# Substitutions in a minibinder against diphthamide biosynthesis protein 4

The target was diphthamide biosynthesis protein 4 from Mucorales.

Target sequence: MSTHYEVLQVSETASFDLIKQRFQRLILQHHPDKRSENEDDTQAQRILKAWDVLRDSSSRKEYDIELEIQRNKKDMAISAEVDLDEMEYTEEEKTFSLVCRCSGEYLITEDELEEGIDVIGCNNCSLRIRVLYDVVDEEDA

Starting binder: SRRREELLRLFMAFLRRAPMSDFLRRVSAYQVRRYIREENFDKLRRVLERVRGYGSEEEARRIEEAIRAQ

Co-folded model of the target and the binder:
Amino acid sequence: MSTHYEVLQVSETASFDLIKQRFQRLILQHHPDKRSENEDDTQAQRILKAWDVLRDSSSRKEYDIELEIQRNKKDMAISAEVDLDEMEYTEEEKTFSLVCRCSGEYLITEDELEEGIDVIGCNNCSLRIRVLYDVVDEEDA
Amino acid sequence: SRRREELLRLFMAFLRRAPMSDFLRRVSAYQVRRYIREENFDKLRRVLERVRGYGSEEEARRIEEAIRAQ
Repeated sequence: MSTHYEVLQVSETASFDLIKQRFQRLILQHHPDKRSENEDDTQAQRILKAWDVLRDSSSRKEYDIELEIQRNKKDMAISAEVDLDEMEYTEEEKTFSLVCRCSGEYLITEDELEEGIDVIGCNNCSLRIRVLYDVVDEEDA
Repeated sequence: SRRREELLRLFMAFLRRAPMSDFLRRVSAYQVRRYIREENFDKLRRVLERVRGYGSEEEARRIEEAIRAQ
């Protein structure tokens, strides 16, 4: 998910003047006259939202604090690496599970693993684990 | 050793015949090769218990006995 700074293509330490300059430039590039259902409206909305948050010093401060909290959560959340063979398997749901120390669960499906997802969070607390596994692809021949 | 080669052969044949998902088979095949190579027979037994219900109980017992013989 892109930050408001990334939407406006500026550094998180950018001055207000630079933020305003980039906003003005980007909103002209995404002018309603060039609109299509599936692209310019969505990006223009992101640009307008980013400007609305970053144009005011109070809302920018609040956004910066929330952004830092979310980053610290992610950095603190990886509590362990877990081998897939330590997880319980449920055939009906094709799901691997592990009980969290908080008594919640970590859940990941076969489909999610095949898509490359290997970091999952507990459904009850903020802890996350990385699931370790590998496959043998050439055995199918 | 010959006993490890036979264990590998038995387990891989079981995985090929048992009707399980492609993903579960591929992951299990990787784990079997790994744990036999590492001589981690406790984890190998854990893999067997996860998959034994998909296939022949006779084959599963042969694999279990081969693990104990290590």

Nothing here was measured: every structure and outcome is a computational prediction.

## V27A+V47L+V51L

In the starting binder, V27 on helix 2 rested against target L84 and V135, while V47 and V51 on helix 3 made no lasting target contact. Predicted affinity was retained, and the starting design remained the running best. A27 only grazed the target, but L47 reached target D85 and binder F23 picked up L84 and V135, perhaps compensating for the smaller side chain.

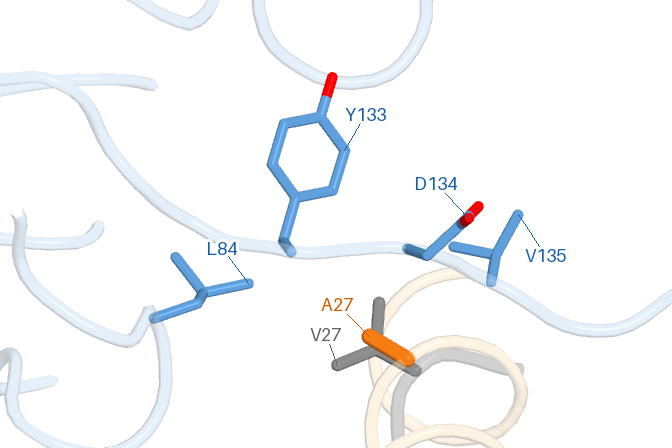
V27A beside target L84, Y133, D134 and V135, with the old side chain gray, the new one orange and target residues blue. The close-ups each come from a single predicted structure, whose polar contacts are dashed; some don't hold up in repeat predictions, and the text doesn't count them.

## F23H

Binder F23 sat on helix 2 among target F96, E110, L113, E114 and Y133. My read of the prediction was a probable large loss in affinity. The mutant could not be placed reliably, so I can only infer that the more polar imidazole suited this partly hydrophobic site poorly.

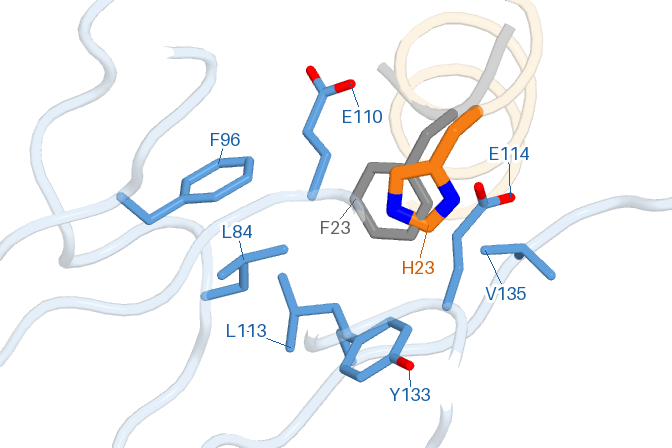
F23H, overlaid on the earlier pose, among target F96, L113 and Y133.

## M12Y+R26Y+Y35F

Binder M12 had no steady target partner. R26 formed a salt bridge with target E114, lay against V135 and hydrogen-bonded to V136 backbone to backbone, while binder Y35 hydrogen-bonded to target D85. With these substitutions, the binder was predicted to grip far worse. No dependable complex emerged; losing either the arginine's charge or the tyrosine's hydroxyl could have contributed.

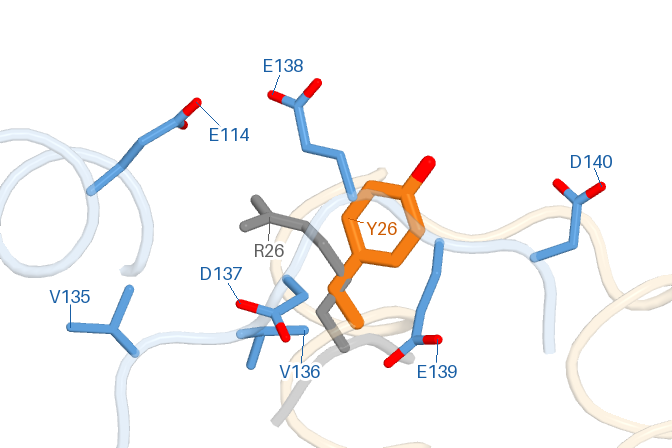
R26Y near target E114, V135 and V136.

## F23I

This substitution replaced the binder ring lying among target F96, E110, L113, E114 and Y133 with a branched aliphatic group. Put simply, the mutant was predicted to stick more tightly, and it became the running best.

I23 kept target E110, L113 and E114 but lost the aromatic neighbours. Binder L24 and R50 now touched target F96, which may have compensated, although binder D22 approached the like-charged target E114. Hydrophobic character apparently mattered more here than a ring.

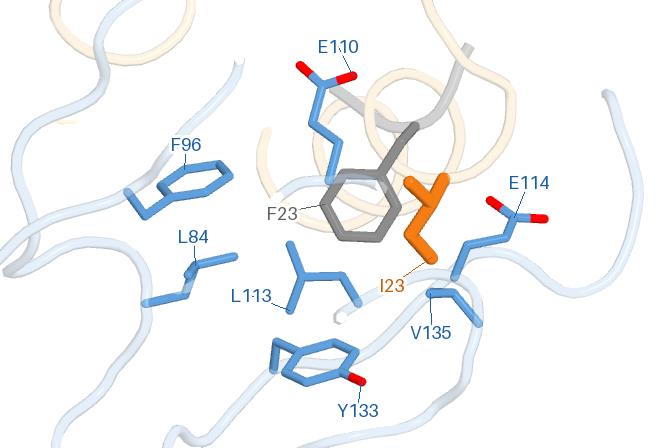
F23I among target F96, E110, L113, E114 and Y133.

## R16M+I23V+R34W

Binder R16 made no regular target contact, I23 touched target E110, L113 and E114, and binder R34 only brushed target D83. Had these substitutions been adopted, the expected hold would have been far weaker. The binding geometry was uncertain. Valine may have underfilled the site, but its effect could not be separated from the loss of the arginines.

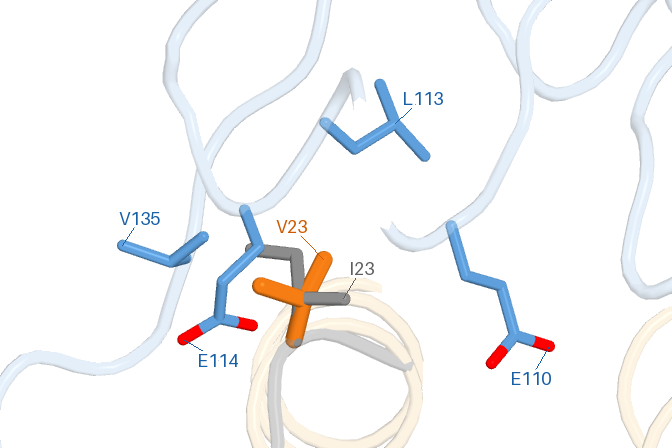
I23V, overlaid on the earlier pose, near target E110, L113 and E114.

## R16F+G53L+Y54K

Binder Y54 lay against target Y89 and E91, hydrogen-bonding to the former; binder G53 skimmed E91, and R16 had no stable partner. Predicted affinity diminished versus the running best. Neither F16 nor L53 engaged the target. K54 formed a salt bridge with target E91 but approached target K94, so repulsion and lost aromatic packing may have outweighed the new pairing.

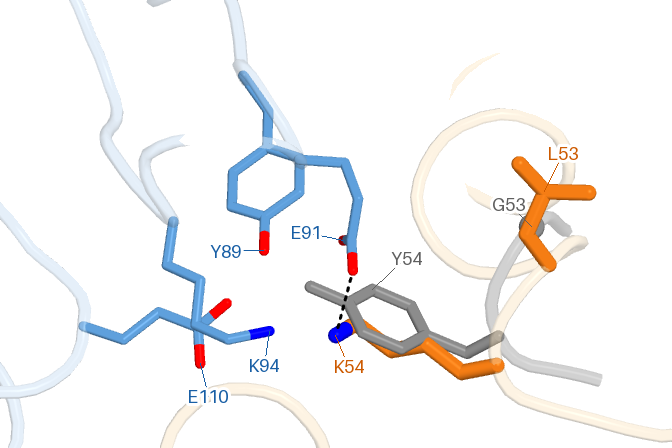
Y54K and G53L near target Y89, E91 and K94.

## A29G+Y30R+Y54R

Binder A29 grazed target V136, Y30 covered target D134 through V136, and Y54 met target Y89 and E91. I read the prediction as a probable steep drop in affinity. There was no trustworthy arrangement to inspect. Removing both rings could have cost packing, and glycine could have loosened helix 2.

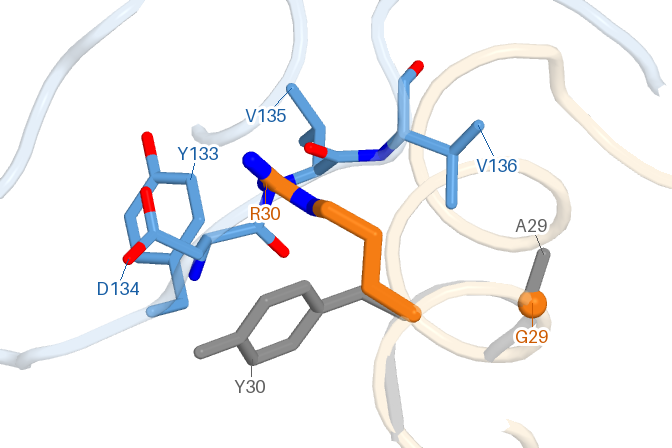
Y30R and A29G, overlaid on the earlier pose, beside target D134, V135 and V136.

## I23F+Q31S+K43R

Binder I23 contacted target E110, L113 and E114; Q31 hardly reached target D85, with which binder K43 formed a salt bridge. With these substitutions, the modelled binder gripped better, and all three entered the running best.

The restored F23 regained target F96 and Y133 and added L84. S31 hydrogen-bonded to target D85, R43 bridged to target D83 and E86, and binder R50 now paired with D85. Since phenylalanine alone had fared worse than isoleucine, I suspect this polar network helped, though no substitution was isolated.

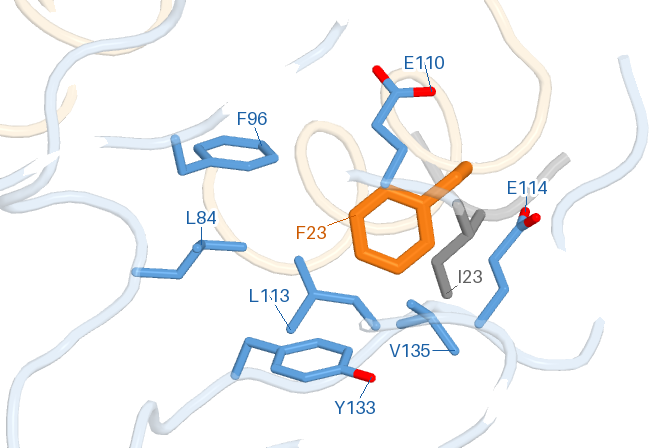
I23F among target L84, F96, L113 and Y133.

## L24R+S31Q+Y54R

Binder L24 leaned on target Y89, S31 hydrogen-bonded to target D85, and Y54 touched target E91. In short, the mutant was expected to stick far less tightly. It found no convincing placement. Charged groups replacing the leucine and tyrosine, or a longer side chain beside D85, were plausible causes.

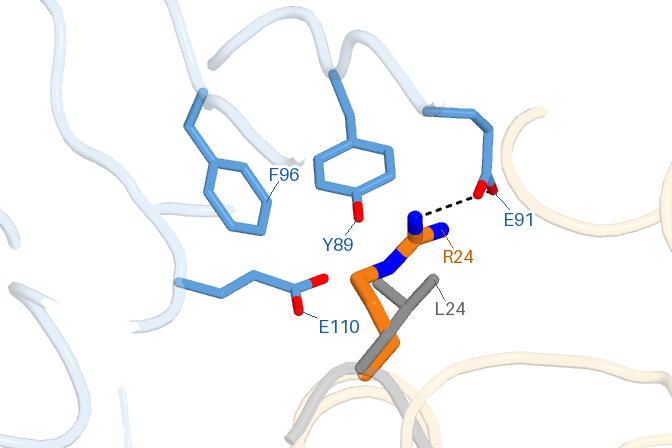
L24R near target Y89, E91 and F96.

## F23N+V27E+R50P

Binder F23 filled the site around target F96 and L113, V27 touched target Y133, and R50 engaged target D85 and Y89. Adopting this mutant would have left the target far more weakly held, according to the prediction. Its contacts could not be assigned, but it made hydrophobic positions polar and put proline within helix 3, any of which could be disruptive.

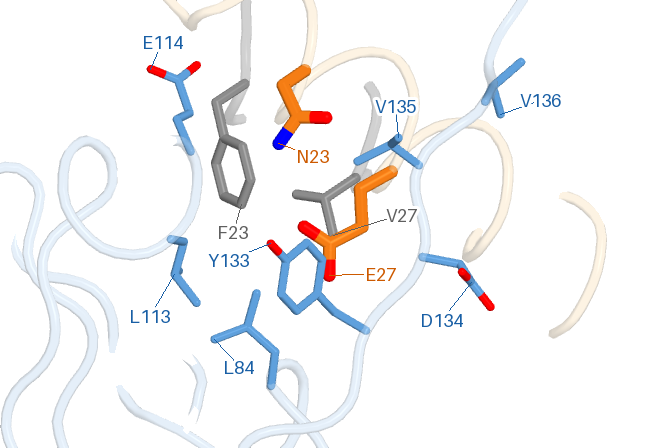
F23N and V27E, overlaid on the earlier pose, near target L84, L113 and Y133.

## R50G

Binder R50 formed a salt bridge with target D85 and rested against target Y89. Computed affinity fell far below that of the running best. Glycine kept neither interaction, and binder S31 lost its hydrogen bond to D85, although binder R43 gained a bridge there. The arginine probably mattered for both charge and packing; glycine may also have destabilized the helix.

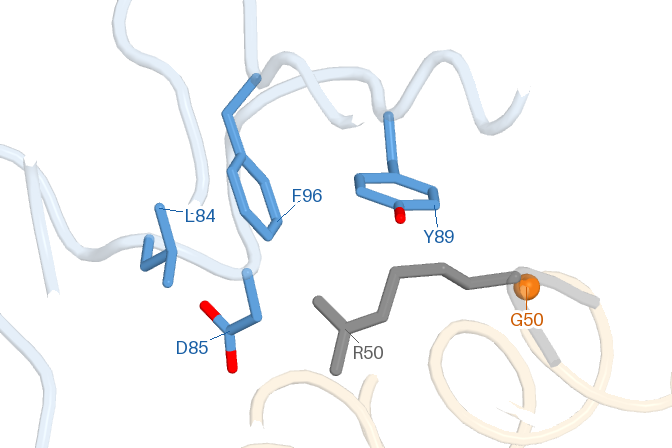
R50G near target D85 and Y89.

## L24F

Binder L24, on helix 2, sat against target Y89. The prediction pointed, on my reading, to a large loss in affinity. F24 kept Y89 and added target F96, but binder F23 lost target L84, and V27 traded target Y133 for L84. The bulkier ring may have disturbed its neighbours' seating, though the contacts hardly explained so large a loss.

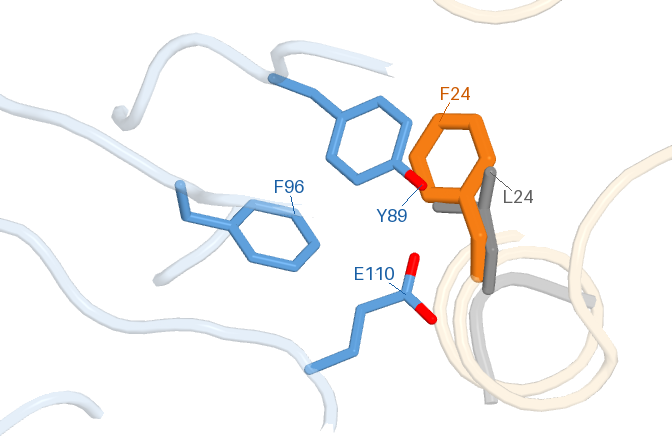
L24F beside target Y89, F96 and E110.

## V27M+A29I+Y30K

Binder V27 touched target Y133, A29 touched target V136, and Y30 lay along target D134 through V136. With these substitutions, the predicted grip was worse. M27 moved to target L84, D85 and F96, I29 added target A141, and K30 gained a salt bridge to target D134. However, binder positions 23 and 27 both lost Y133, suggesting that the new contacts displaced better ones.

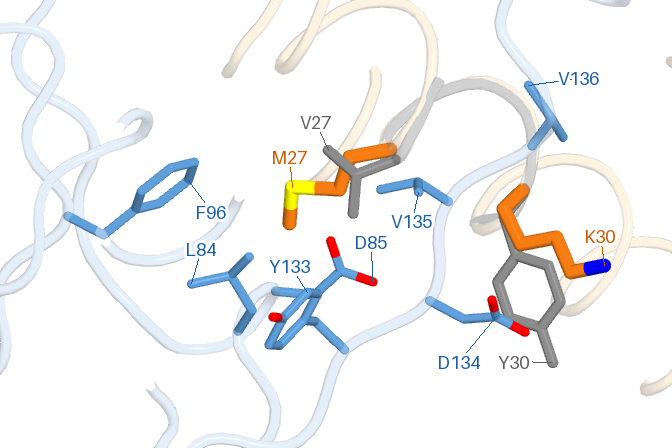
Y30K and V27M near target L84, F96, Y133 and D134.

## R25S+R26G+R50A

Binder R25 had no consistent target contact, R26 held target V135 and the V136 backbone, and R50 engaged target D85 and Y89. Put simply, the modelled binder stuck far less tightly. No reliable complex was obtained. Losing R50 was a likely contributor given R50G, and a flexible glycine at 26 might have weakened the backbone pairing.

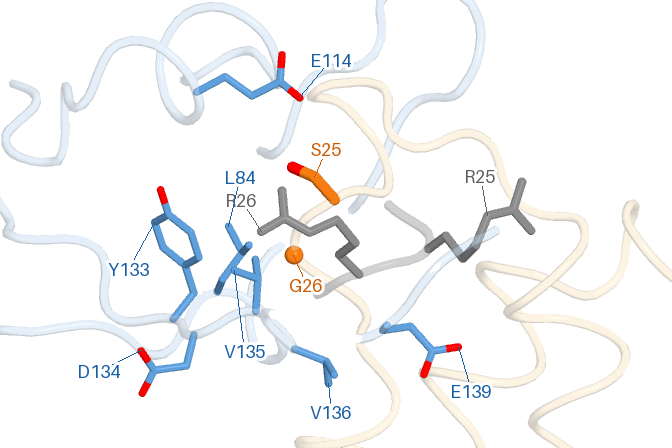
R26G and R25S, overlaid on the earlier pose, near target E114, V135 and V136.

## R3P+R33A+Y54F

Binder R3 had no steady contact with the target, R33 just reached target V136, and Y54 rested on target E91. With these substitutions adopted, the target was predicted to be held more tightly, so the mutant became the running best.

Neither P3 nor A33 engaged the target. F54 contacted target Y89 as well as E91, and binder L24 gained target F96. Improved nonpolar packing was a plausible reason, but removing the arginines could also have helped.

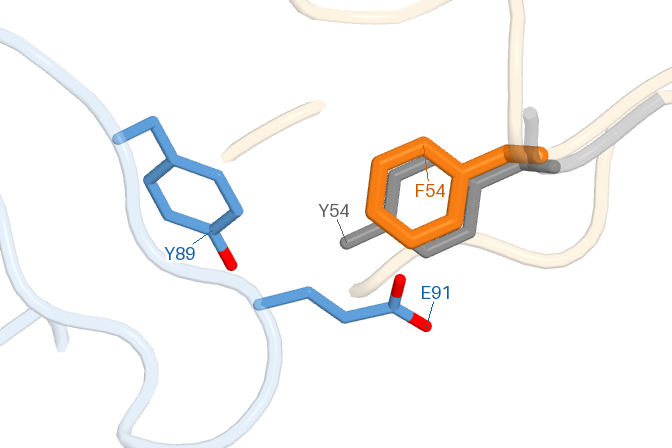
Y54F beside target Y89 and E91.

## R43K

Binder R43 lay against target E86 and formed a salt bridge with it. Predicted affinity was retained, and the running best kept its arginine. Lysine preserved the bridge without the packing, suggesting that positive charge was the main requirement here.

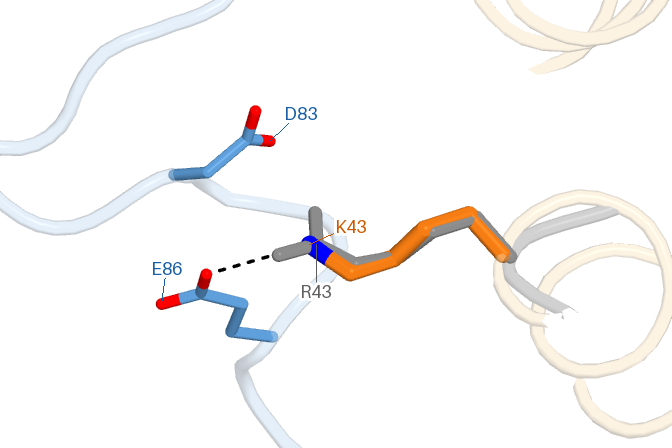
R43K near target D83 and E86.

## Y30F+R43H+F54R

Binder Y30 contacted target D134 and V135, R43 paired with target E86, and F54 met target Y89 and E91. My read of this prediction was a probable loss in affinity. F30 kept its contacts, while H43 touched E86 without a salt bridge. R54 kept its neighbours and bridged to E91, but binder L24 lost target F96. Losing either the charge at 43 or the ring at 54 could have been responsible.

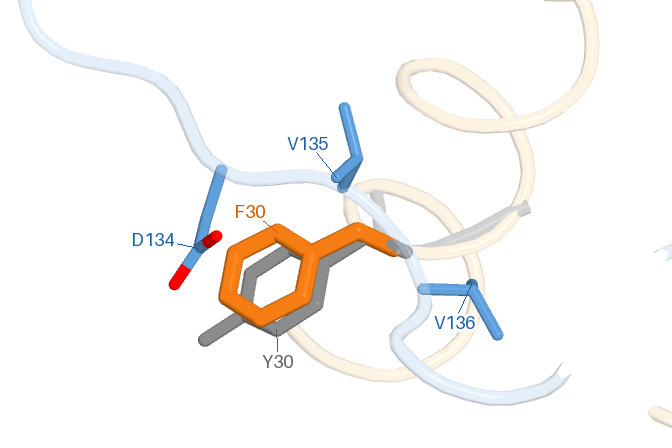
Y30F beside target D134, V135 and V136.

## F23P+R26E+R34K

Binder F23 occupied the site around target F96 and L113, while R26 and R34 formed salt bridges with target E114 and D83, respectively. With these substitutions, the computed grip was far worse. The binder's position was unresolved. Proline probably cost packing, and glutamate at 26 may have repelled E114; the milder R34K could not be judged separately.

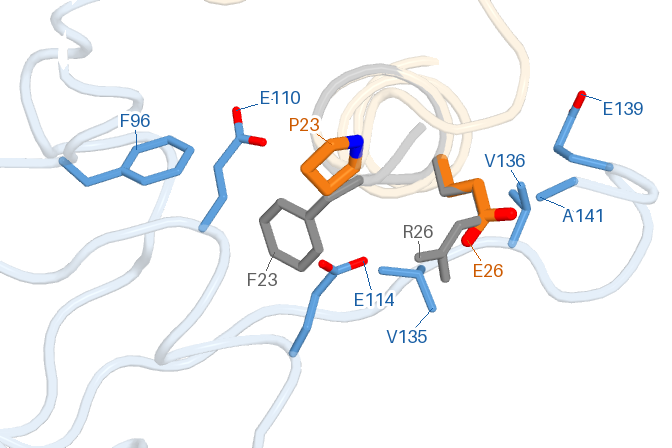
R26E and F23P, overlaid on the earlier pose, near target F96, E114 and V136.

## V27W

Binder V27 rested against target Y133. In plain terms, the mutant was predicted to stick far less tightly. Tryptophan kept Y133 and added target L84, D85 and F96, but binder L24 lost F96, F54 lost target Y89, and binder D22 neared the like-charged target E114. I suspect the indole wedged the surrounding interface out of place.

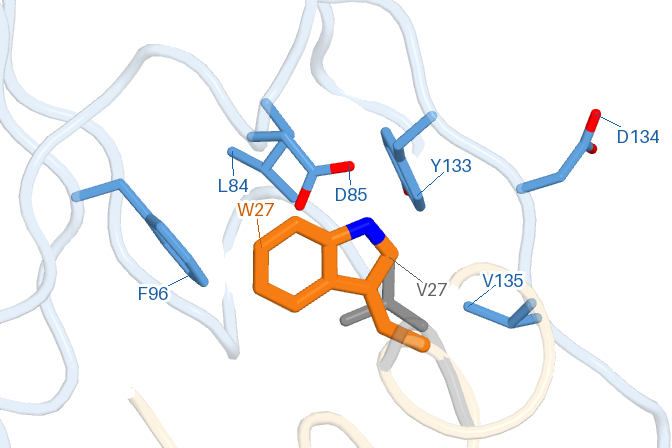
V27W among target L84, D85, F96 and Y133.

## R3P+Q31S+R33A+K43R+Y54F

The best design overall carried these substitutions relative to the start, with position 23 back at phenylalanine. It was predicted to bind far better than the starting binder, through a confidently modelled interface.

Final binder: SRPREELLRLFMAFLRRAPMSDFLRRVSAYSVARYIREENFDRLRRVLERVRGFGSEEEARRIEEAIRAQ

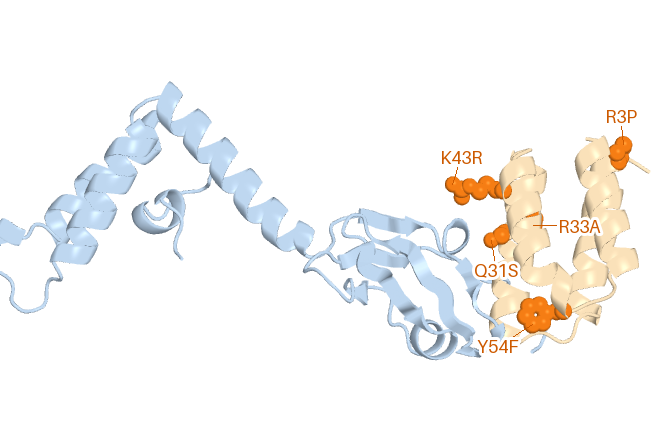
The final complex, with the target pale blue, the binder pale orange and side chains differing from the start as orange spheres.

## What this target wants from a binder

The predictions favored a closely fitted hydrophobic centre on binder helix 2: phenylalanine or isoleucine at 23 against target L113 and its neighbours, leucine at 24 against target Y89 and F96, and a small side chain such as valine at 27. Alongside it, binder R26 paired with target E114 and the V136 backbone, and the ring at 30 covered target D134 and V135.

Opposite the target's acidic D83, D85 and E86, they favored positive charges and hydrogen-bond donors, supplied by binder S31, R34, Y35, R43 and R50. The evidence was clearest for R50, while lysine served about equally well at 43. At binder position 54, the favored designs placed an aromatic ring against target Y89 and E91.

The predictions argued against a polar residue at 23, extra bulk at 24 or 27, and removing the R50 side chain. Replacing R26 or putting a positive charge at 54 also accompanied predicted losses, though only in combined mutants. Extra contacts at one position were a poor guide when neighbouring residues lost theirs.